The binder, an antibody Fv, covers a surface of loops, strands and a short helix on a cold shock domain-containing protein from Bacteria candidate phyla. All structures and outcomes described here are computational predictions, untested by experiment.

Target sequence: MKGIIKKLSENGFGFITPDNGGKDVFFHANDVADEGFKSLQEGDAVMFQMGESPKGPKATDVKVAGAETSAEAEAAPSEESSEE

Starting Fv: VH: QVQLTESGPGLVAPSQSLSITCTVSGFSLSGSAIHWVRQPPGKGLEWLVVIQSRRPPDYNSALKSRLSISKDNSKSQVFLKMNSLQTDDTAMYYCARRYKRDYWGQGTTLTVSS VL: DIELTQSPATLSVTPGDSVSLSCRASQSVNEFLHWYQQKSHESPRLLIKYASYRASGIPSRFSGSGSGTDFTLSINSVETEDFGMYFCQQILSDSETFGGGTKLEIK

A model of the two together, with the target as the first chain:
Amino acid sequence: MKGIIKKLSENGFGFITPDNGGKDVFFHANDVADEGFKSLQEGDAVMFQMGESPKGPKATDVKVAGAETSAEAEAAPSEESSEE
Amino acid sequence: QVQLTESGPGLVAPSQSLSITCTVSGFSLSGSAIHWVRQPPGKGLEWLVVIQSRRPPDYNSALKSRLSISKDNSKSQVFLKMNSLQTDDTAMYYCARRYKRDYWGQGTTLTVSS
Amino acid sequence: DIELTQSPATLSVTPGDSVSLSCRASQSVNEFLHWYQQKSHESPRLLIKYASYRASGIPSRFSGSGSGTDFTLSINSVETEDFGMYFCQQILSDSETFGGGTKLEIK
């Protein structure tokens, strides 16, 4: 599923607004994939799976949408040779 | 399968520079954060640095002036450099990926000795 | 830097005992604390994420609790394979830090 990070709490959780117009979905920092919770910002486009918890549905495998397709952008910031 | 392997020079003289390589397989380096951690013989763990895609590297604040990190996504390699080595930089050096579970290399030993 | 103090430095126990290991942070790290196990001659192994979440494949006898500055790793009914070093790590700050470790050894 796709959605937008609506809220991030400094206590290690957040909410995603699904692109399909559904209700906001809770997620915990433990359910963030790849580079982890500290890499997220409110307004980020993300992909996620629906999972379950004792308190109801949650998002799992939360990751920034298109992160792997931005490999060239990632390499560009690390090059810095153009400024010399 | 996910694998990380460290390789380095083994023995280095004081005041010289260290260059260690972490070679990864079984996942895409471009979307992953890779950490470096060291452990002096008989002592605890010391976090050094993380290289990541969405923000600049973060460094151990006490070592930042001596550390640099880079990567080559096409070779699946991460490169750690540490300048001005002293004998207390002698340690096992690990690279690791933190995900649903962690993955660590077996480590590579650096001895700094004259 | 955020300092983590682990206590006790050494715990000597018999298999079957239940133990608690303490990690105290010099300032609040909220829930951004991990626990690692390291057996002799092995790489570290993640046990607990975000104070209380077991990593994949970790036995249910391991549990974590706490938030802010005071954290506990509990091992219910220690098994022989559990002897080794235990480290806490804070990941809140950009400069992450480990505690000094607790050695769990056979009595």
């Amino acid at each position: 599923m796709k959605g937008i990070i609506k809220k991030l709490s400094e206590n290690g959780f957040g909410f995603i607004t699904p692109d399909n117009g559904g209700k906001d979905v809770f997620f915990h920092a433990n359910d963030v994939a790849d580079e982890g919770f500290k890499s997220l910002q409110e307004g980020d486009a993300v992909m996620f799976q629906m999972g379950e918890s004792p308190k109801g549905p949650k998002a799992t495998d939360v990751k920034v949408a298109g992160a792997e397709t931005s490999a060239e952008a990632e390499a560009a910031p690390s090059e810095e040779s153009s400024e010399e | 399968q996910v694998q990380l392997t460290e390789s380095g020079p083994g023995l280095v003289a004081p005041s010289q520079s260290l260059s260690i390589t972490c070679t990864v397989s079984g996942f895409s380096l471009s979307g992953s954060a890779i950490h470096w951690v060291r452990q002096p013989p008989g002592k605890g763990l010391e976090w050094l640095v993380v290289i990541q895609s969405r923000r600049p590297p973060d460094y151990n604040s006490a070592l930042k002036s001596r550390l640099s990190i880079s990567k080559d996504n096409s070779k699946s390699q991460v490169f750690l450099k540490m300048n001005s080595l002293q004998t207390d930089d002698t340690a096992m050096y690990y690279c690791a990926r933190r995900y649903k579970r962690d993955y660590w290399g077996q480590g590579t030993t650096l001895t700094v000795s004259s | 830097d955020i300092e983590l103090t682990q206590s006790p430095a050494t715990l000597s126990v018999t298999p079957g005992d239940s133990v608690s290991l303490s990690c105290r942070a010099s300032q609040s790290v909220n829930e951004f604390l991990h626990w690692y196990q390291q057996k002799s001659h092995e790489s570290p192994r993640l046990l607990i994420k975000y104070a209380s979440y077991r990593a994949s494949g970790i036995p249910s006898r391991f549990s974590g609790s706490g938030s802010g500055t005071d954290f506990t790793l509990s091992i219910n009914s220690v098994e022989t394979e559990d002897f080794g070093m235990y480290f806490c790590q804070q990941i809140l700050s950009d400069s992450e830090t480990f505690g000094g470790g607790t050695k769990l050894e056979i009595k």

Binder residues are marked HC (heavy chain) or LC (light chain), and numbering is sequential along each chain rather than by an antibody scheme. Each mutant is made from, and compared with, the best design so far, called the template.

Replacing HC Ser53 with Leu and HC Arg54 with Phe, both in CDR-H2, gives a mutant that ranks far worse. In the template, both residues hydrogen-bond to target Glu35, and the arginine also bonds to the backbone of target Ser39 and forms a salt bridge with target Asp44. These polar contacts vanish as the pose shifts: the leucine only grazes target Asp34, and the phenylalanine rests against target Val64 and Ala67. Hydrophobic side chains appear ill suited to this acidic patch.

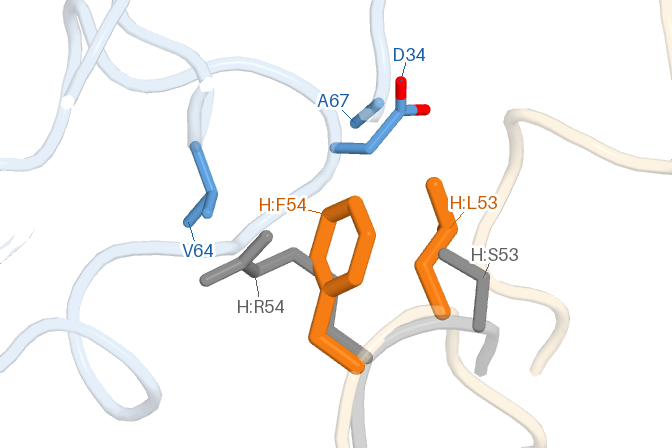
HC Ser53 to Leu and HC Arg54 to Phe, with the old binder overlaid on the new pose, old side chains in gray, new ones in orange, and target Asp34, Val64 and Ala67 in blue. In every panel, a dashed line is a polar contact in that particular model; the text counts only contacts that most of the models share.

HC Arg54 to His, made alone, ranks worse. Histidine still reaches target Ser39 and Val64, but the salt bridge to target Asp44 is gone. The pose moves, and target Glu35 trades its CDR-H2 hydrogen bonds for contacts with HC Arg98 and LC His34. A shorter, mostly neutral side chain probably cannot supply arginine's reach and charge.

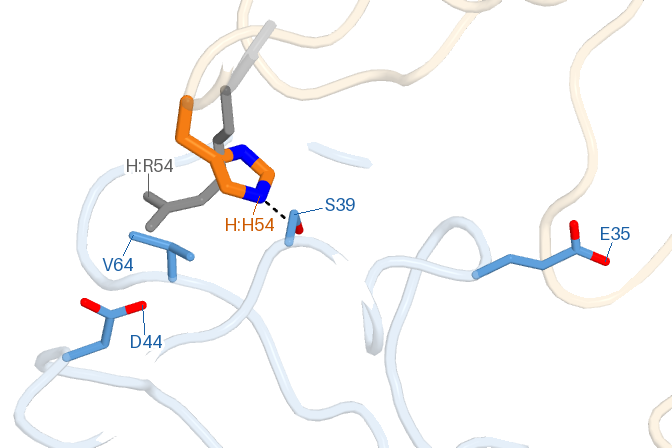
HC Arg54 to His, with target Glu35, Ser39, Asp44 and Val64.

HC Ser32 to Leu with LC Tyr53 to Phe ranks about the same. In CDR-H1, a faint contact with target Glu35 gives way to packing against target Asp34 in a shifted pose. In CDR-L2, phenylalanine lies against target His28 and Asn30 as tyrosine does, suggesting that the ring matters more than the hydroxyl. Neither replacement is kept.

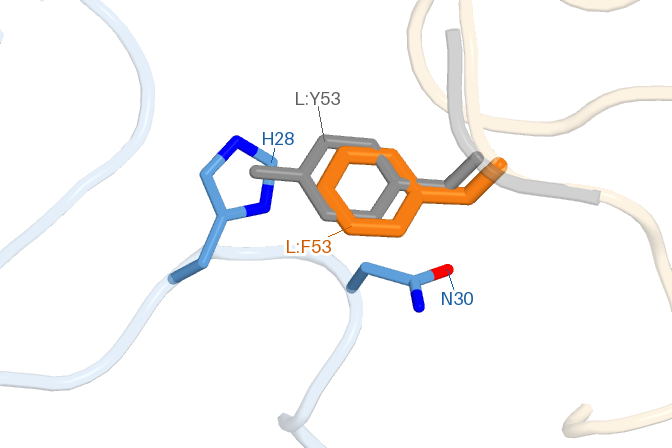
LC Tyr53 to Phe, with target His28 and Asn30.

With HC Ser53 to Ala and LC Ile91 to Trp, the design ranks far worse. No reliable pose emerges, so the new contacts are unknown. Alanine removes a hydroxyl that bonds to target Glu35, while a bulky tryptophan could disturb the CDR-L3 backbone where it bonds to target Lys38. Either or both may be responsible.

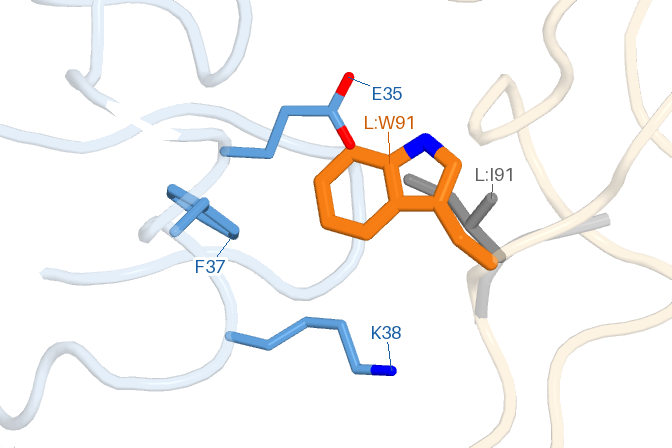
LC Ile91 to Trp, with target Glu35, Phe37 and Lys38.

The mutant combining HC Arg55 to Lys with LC Lys49 to Tyr ranks far worse, and its placement on the target is uncertain. In the template, the CDR-H2 arginine only brushes target Lys38, whereas the framework lysine hydrogen-bonds to target Asn30. A rigid ring may fit poorly in place of that flexible donor, but the two effects cannot be separated.

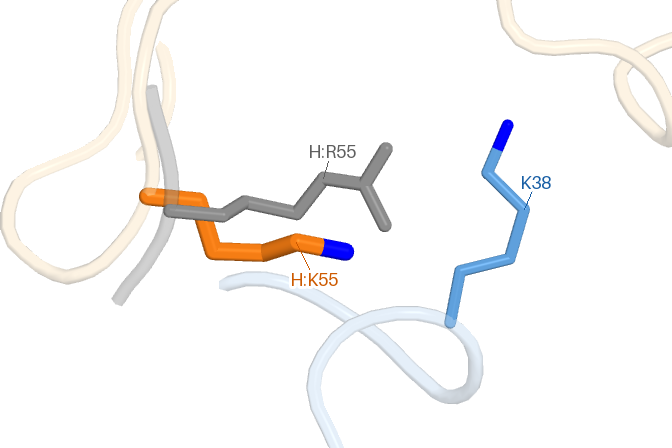
HC Arg55 to Lys, overlaid on the template's pose, with target Lys38.

Changing LC Glu31 to Val and LC Glu96 to Arg makes the design rank far worse. Valine in CDR-L1 cannot keep the hydrogen bond to target His28. In CDR-L3, the salt bridge to target Lys38 becomes a meeting of positive charges. The altered pose also brings HC Arg55 near that lysine and parts HC Ser53 from target Glu35. Charge repulsion is a plausible cause, though it is not tested alone.

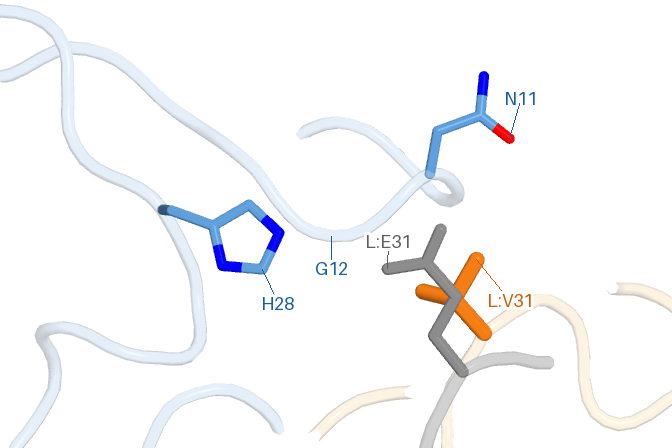
LC Glu31 to Val, with target Asn11, Gly12 and His28.

HC Gly31 to Asn together with LC Tyr53 to Phe ranks better. The CDR-H1 glycine scarcely meets target Asp34 and Glu35, while asparagine reaches target Glu68 in a shifted pose. The phenylalanine preserves the packing against target His28 and Asn30, and HC Tyr99 loses its packing on target Asp34. The added side chain may help, although neither replacement is isolated. Both enter the template.

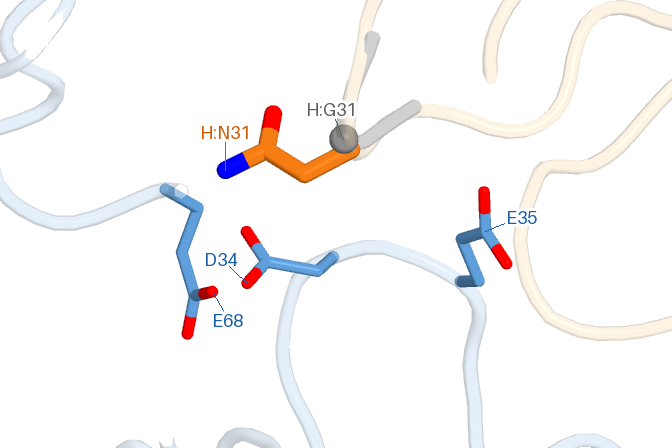
HC Gly31 to Asn, with the old binder overlaid on the new pose, beside target Asp34, Glu35 and Glu68.

A single replacement in CDR-H3, HC Tyr99 to Asp, ranks better and is carried forward. Tyrosine lies against target Ala33 and hydrogen-bonds to target Asp61, whereas aspartate only skims target Ala33 and Asp34. The pose shifts, and LC Lys49 loses its bond to target Asn30. These contacts do not explain the gain.

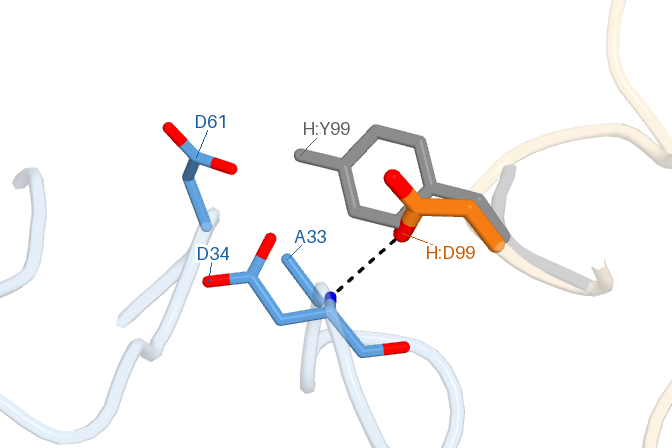
HC Tyr99 to Asp, with target Ala33, Asp34 and Asp61.

LC Glu31 to Ser and LC Ser93 to Ala leave the ranking essentially unchanged. The hydrogen bond from LC Glu31 to target His28 disappears, so it seems dispensable. LC position 93 holds target Lys38 through its backbone, which alanine does equally. The template stays as it is.

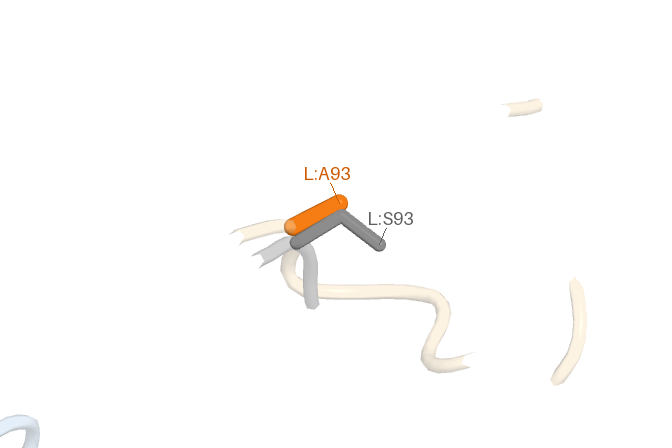
LC Ser93 to Ala, with no target residue near enough to be drawn.

When HC Arg55 goes to Gly and LC Leu92 to Arg, the mutant ranks far worse. Both original residues touch target Lys38 only lightly, and the mutant has no dependable pose, so contacts offer little explanation. Glycine may loosen CDR-H2. Both mutants lacking HC Arg55 fare badly, but each carries a second replacement.

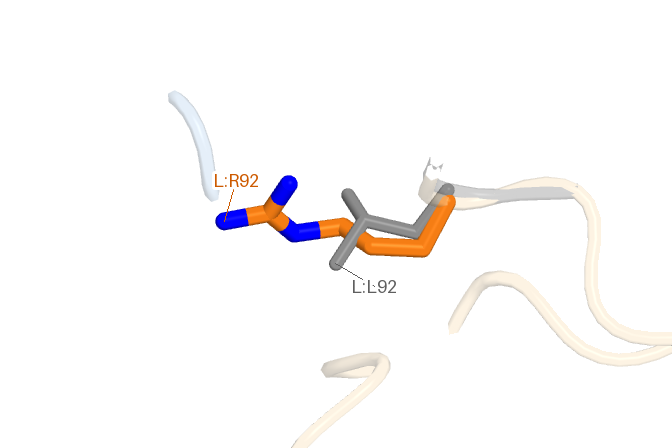
LC Leu92 to Arg, overlaid on the template's pose, with no target residue near enough to be drawn.

Pairing LC Asn30 to Ile with LC Leu92 to Lys yields a design that ranks better. In CDR-L1, a hydrogen bond to the backbone of target Glu10 is exchanged for packing against target Asn11. The lysine, like the leucine, remains at the fringe of target Lys38. A branched nonpolar side chain may suit the target loop, but the gain belongs to the pair, and both join the template.

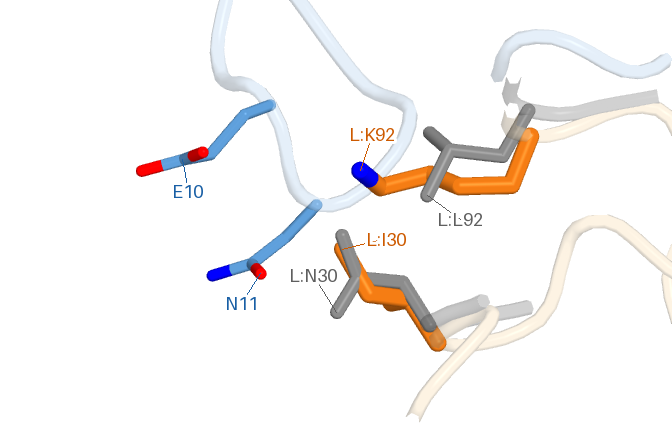
LC Asn30 to Ile and LC Leu92 to Lys, with target Glu10 and Asn11.

HC Asn31 to Thr ranks about level with the template and is not adopted. In this template the asparagine makes only glancing contact with target Asp34 and Glu35. Threonine does likewise and also brushes target Ala67, consistent with a peripheral site that accepts either small polar residue.

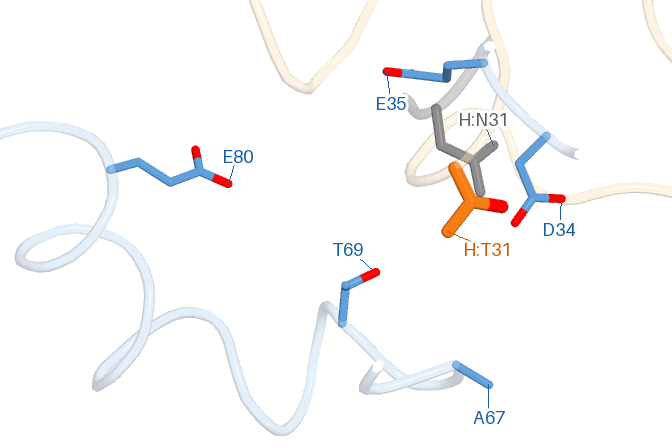
HC Asn31 to Thr, with target residues including Asp34, Glu35 and Ala67.

The mutant carrying HC Ser53 to His and HC Asp99 to Met ranks worse. In a shifted pose, histidine retains the backbone hydrogen bond to target Glu35 but loses the side-chain bond. Methionine makes no lasting contact, though it removes a negative charge near target Asp34. Loss of the serine hydroxyl is a plausible cost, but the CDR-H3 replacement may contribute.

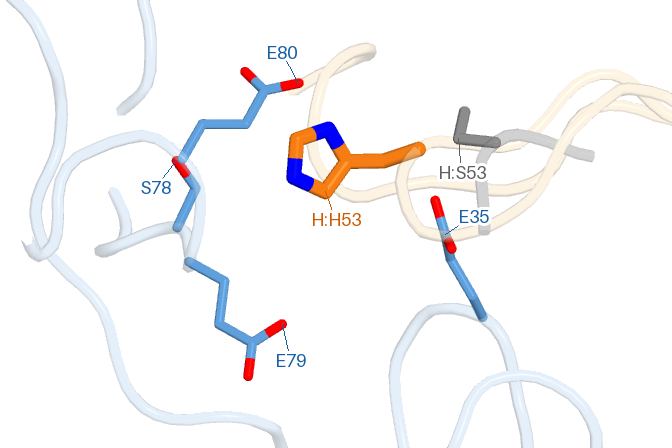
HC Ser53 to His, with target Glu35, Ser78, Glu79 and Glu80.

HC Ser53 to Thr with LC Ile30 to Val makes no real difference to the ranking, and the template is retained. Threonine keeps a hydroxyl and the hydrogen bonding to target Glu35. As the pose adjusts, a backbone bond to that glutamate passes from HC Arg54 to HC Ala33. Valine sits against target Asn11 as isoleucine does, so both replacements appear to conserve the relevant chemistry.

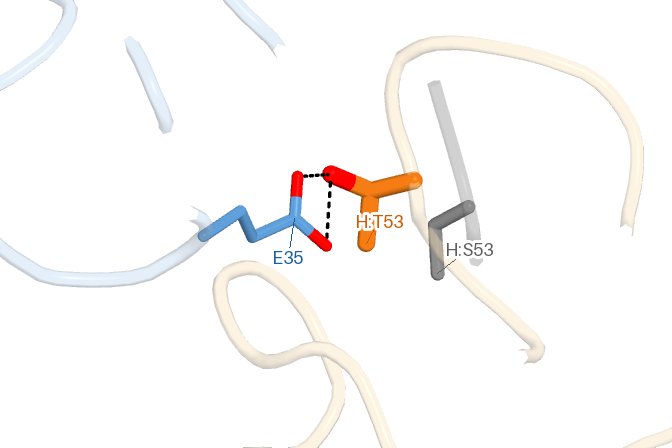
HC Ser53 to Thr, with target Glu35.

With LC Phe32 to His and LC Lys92 to Tyr, the design ranks worse. The CDR-L1 phenylalanine nestles against target Gly12 and Phe37, while histidine instead hydrogen-bonds to the backbone of target Glu10. Tyrosine, like lysine, has only marginal contact. The polar bond probably fails to make up for the nonpolar packing, although the tyrosine may share the blame.

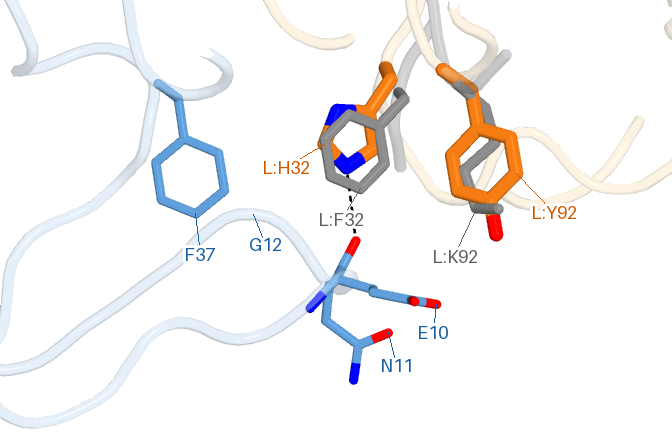
LC Phe32 to His and LC Lys92 to Tyr, with target Glu10, Asn11, Gly12 and Phe37.

The best design carries HC Gly31 to Asn, HC Tyr99 to Asp, LC Asn30 to Ile, LC Tyr53 to Phe and LC Leu92 to Lys. It ranks far better than the start, and its interface is predicted with confidence.

Final Fv: VH: QVQLTESGPGLVAPSQSLSITCTVSGFSLSNSAIHWVRQPPGKGLEWLVVIQSRRPPDYNSALKSRLSISKDNSKSQVFLKMNSLQTDDTAMYYCARRDKRDYWGQGTTLTVSS VL: DIELTQSPATLSVTPGDSVSLSCRASQSVIEFLHWYQQKSHESPRLLIKYASFRASGIPSRFSGSGSGTDFTLSINSVETEDFGMYFCQQIKSDSETFGGGTKLEIK

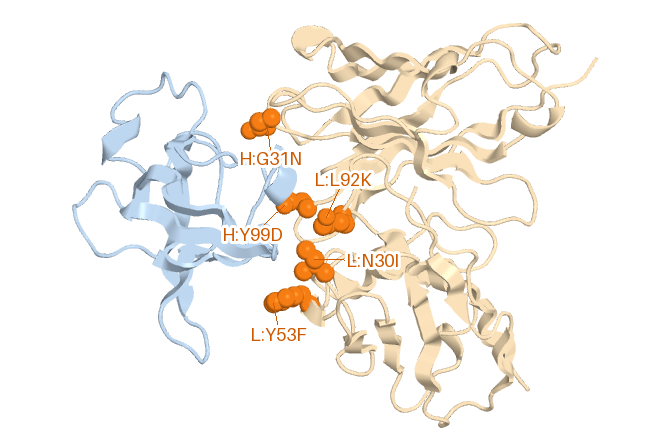
The final complex, with the target in pale blue, the binder in pale orange and the side chains that differ from the start as orange spheres.

The predictions favor a binder that complements the target's charged residues: a small hydroxyl side chain, Ser or Thr, at HC 53 for target Glu35, Arg at HC 54 for target Ser39 and Asp44, and Glu at LC 96 for target Lys38, supported by the backbone of LC 91 and 93. They also favor Phe at LC 32 against target Gly12 and Phe37, aromatic rings at LC 50 and 53 over target His28 and Asn30, and Ile or Val at LC 30 beside target Asn11. Asn or Thr suits HC 31, and Asp is preferred to Tyr at HC 99 for reasons that remain unclear. Although mostly on evidence from paired replacements, the predictions argue against hydrophobic residues at HC 53 and 54, positive charge at LC 96, Trp at LC 91, a polar ring at LC 32, and replacing HC Arg55 or LC Lys49.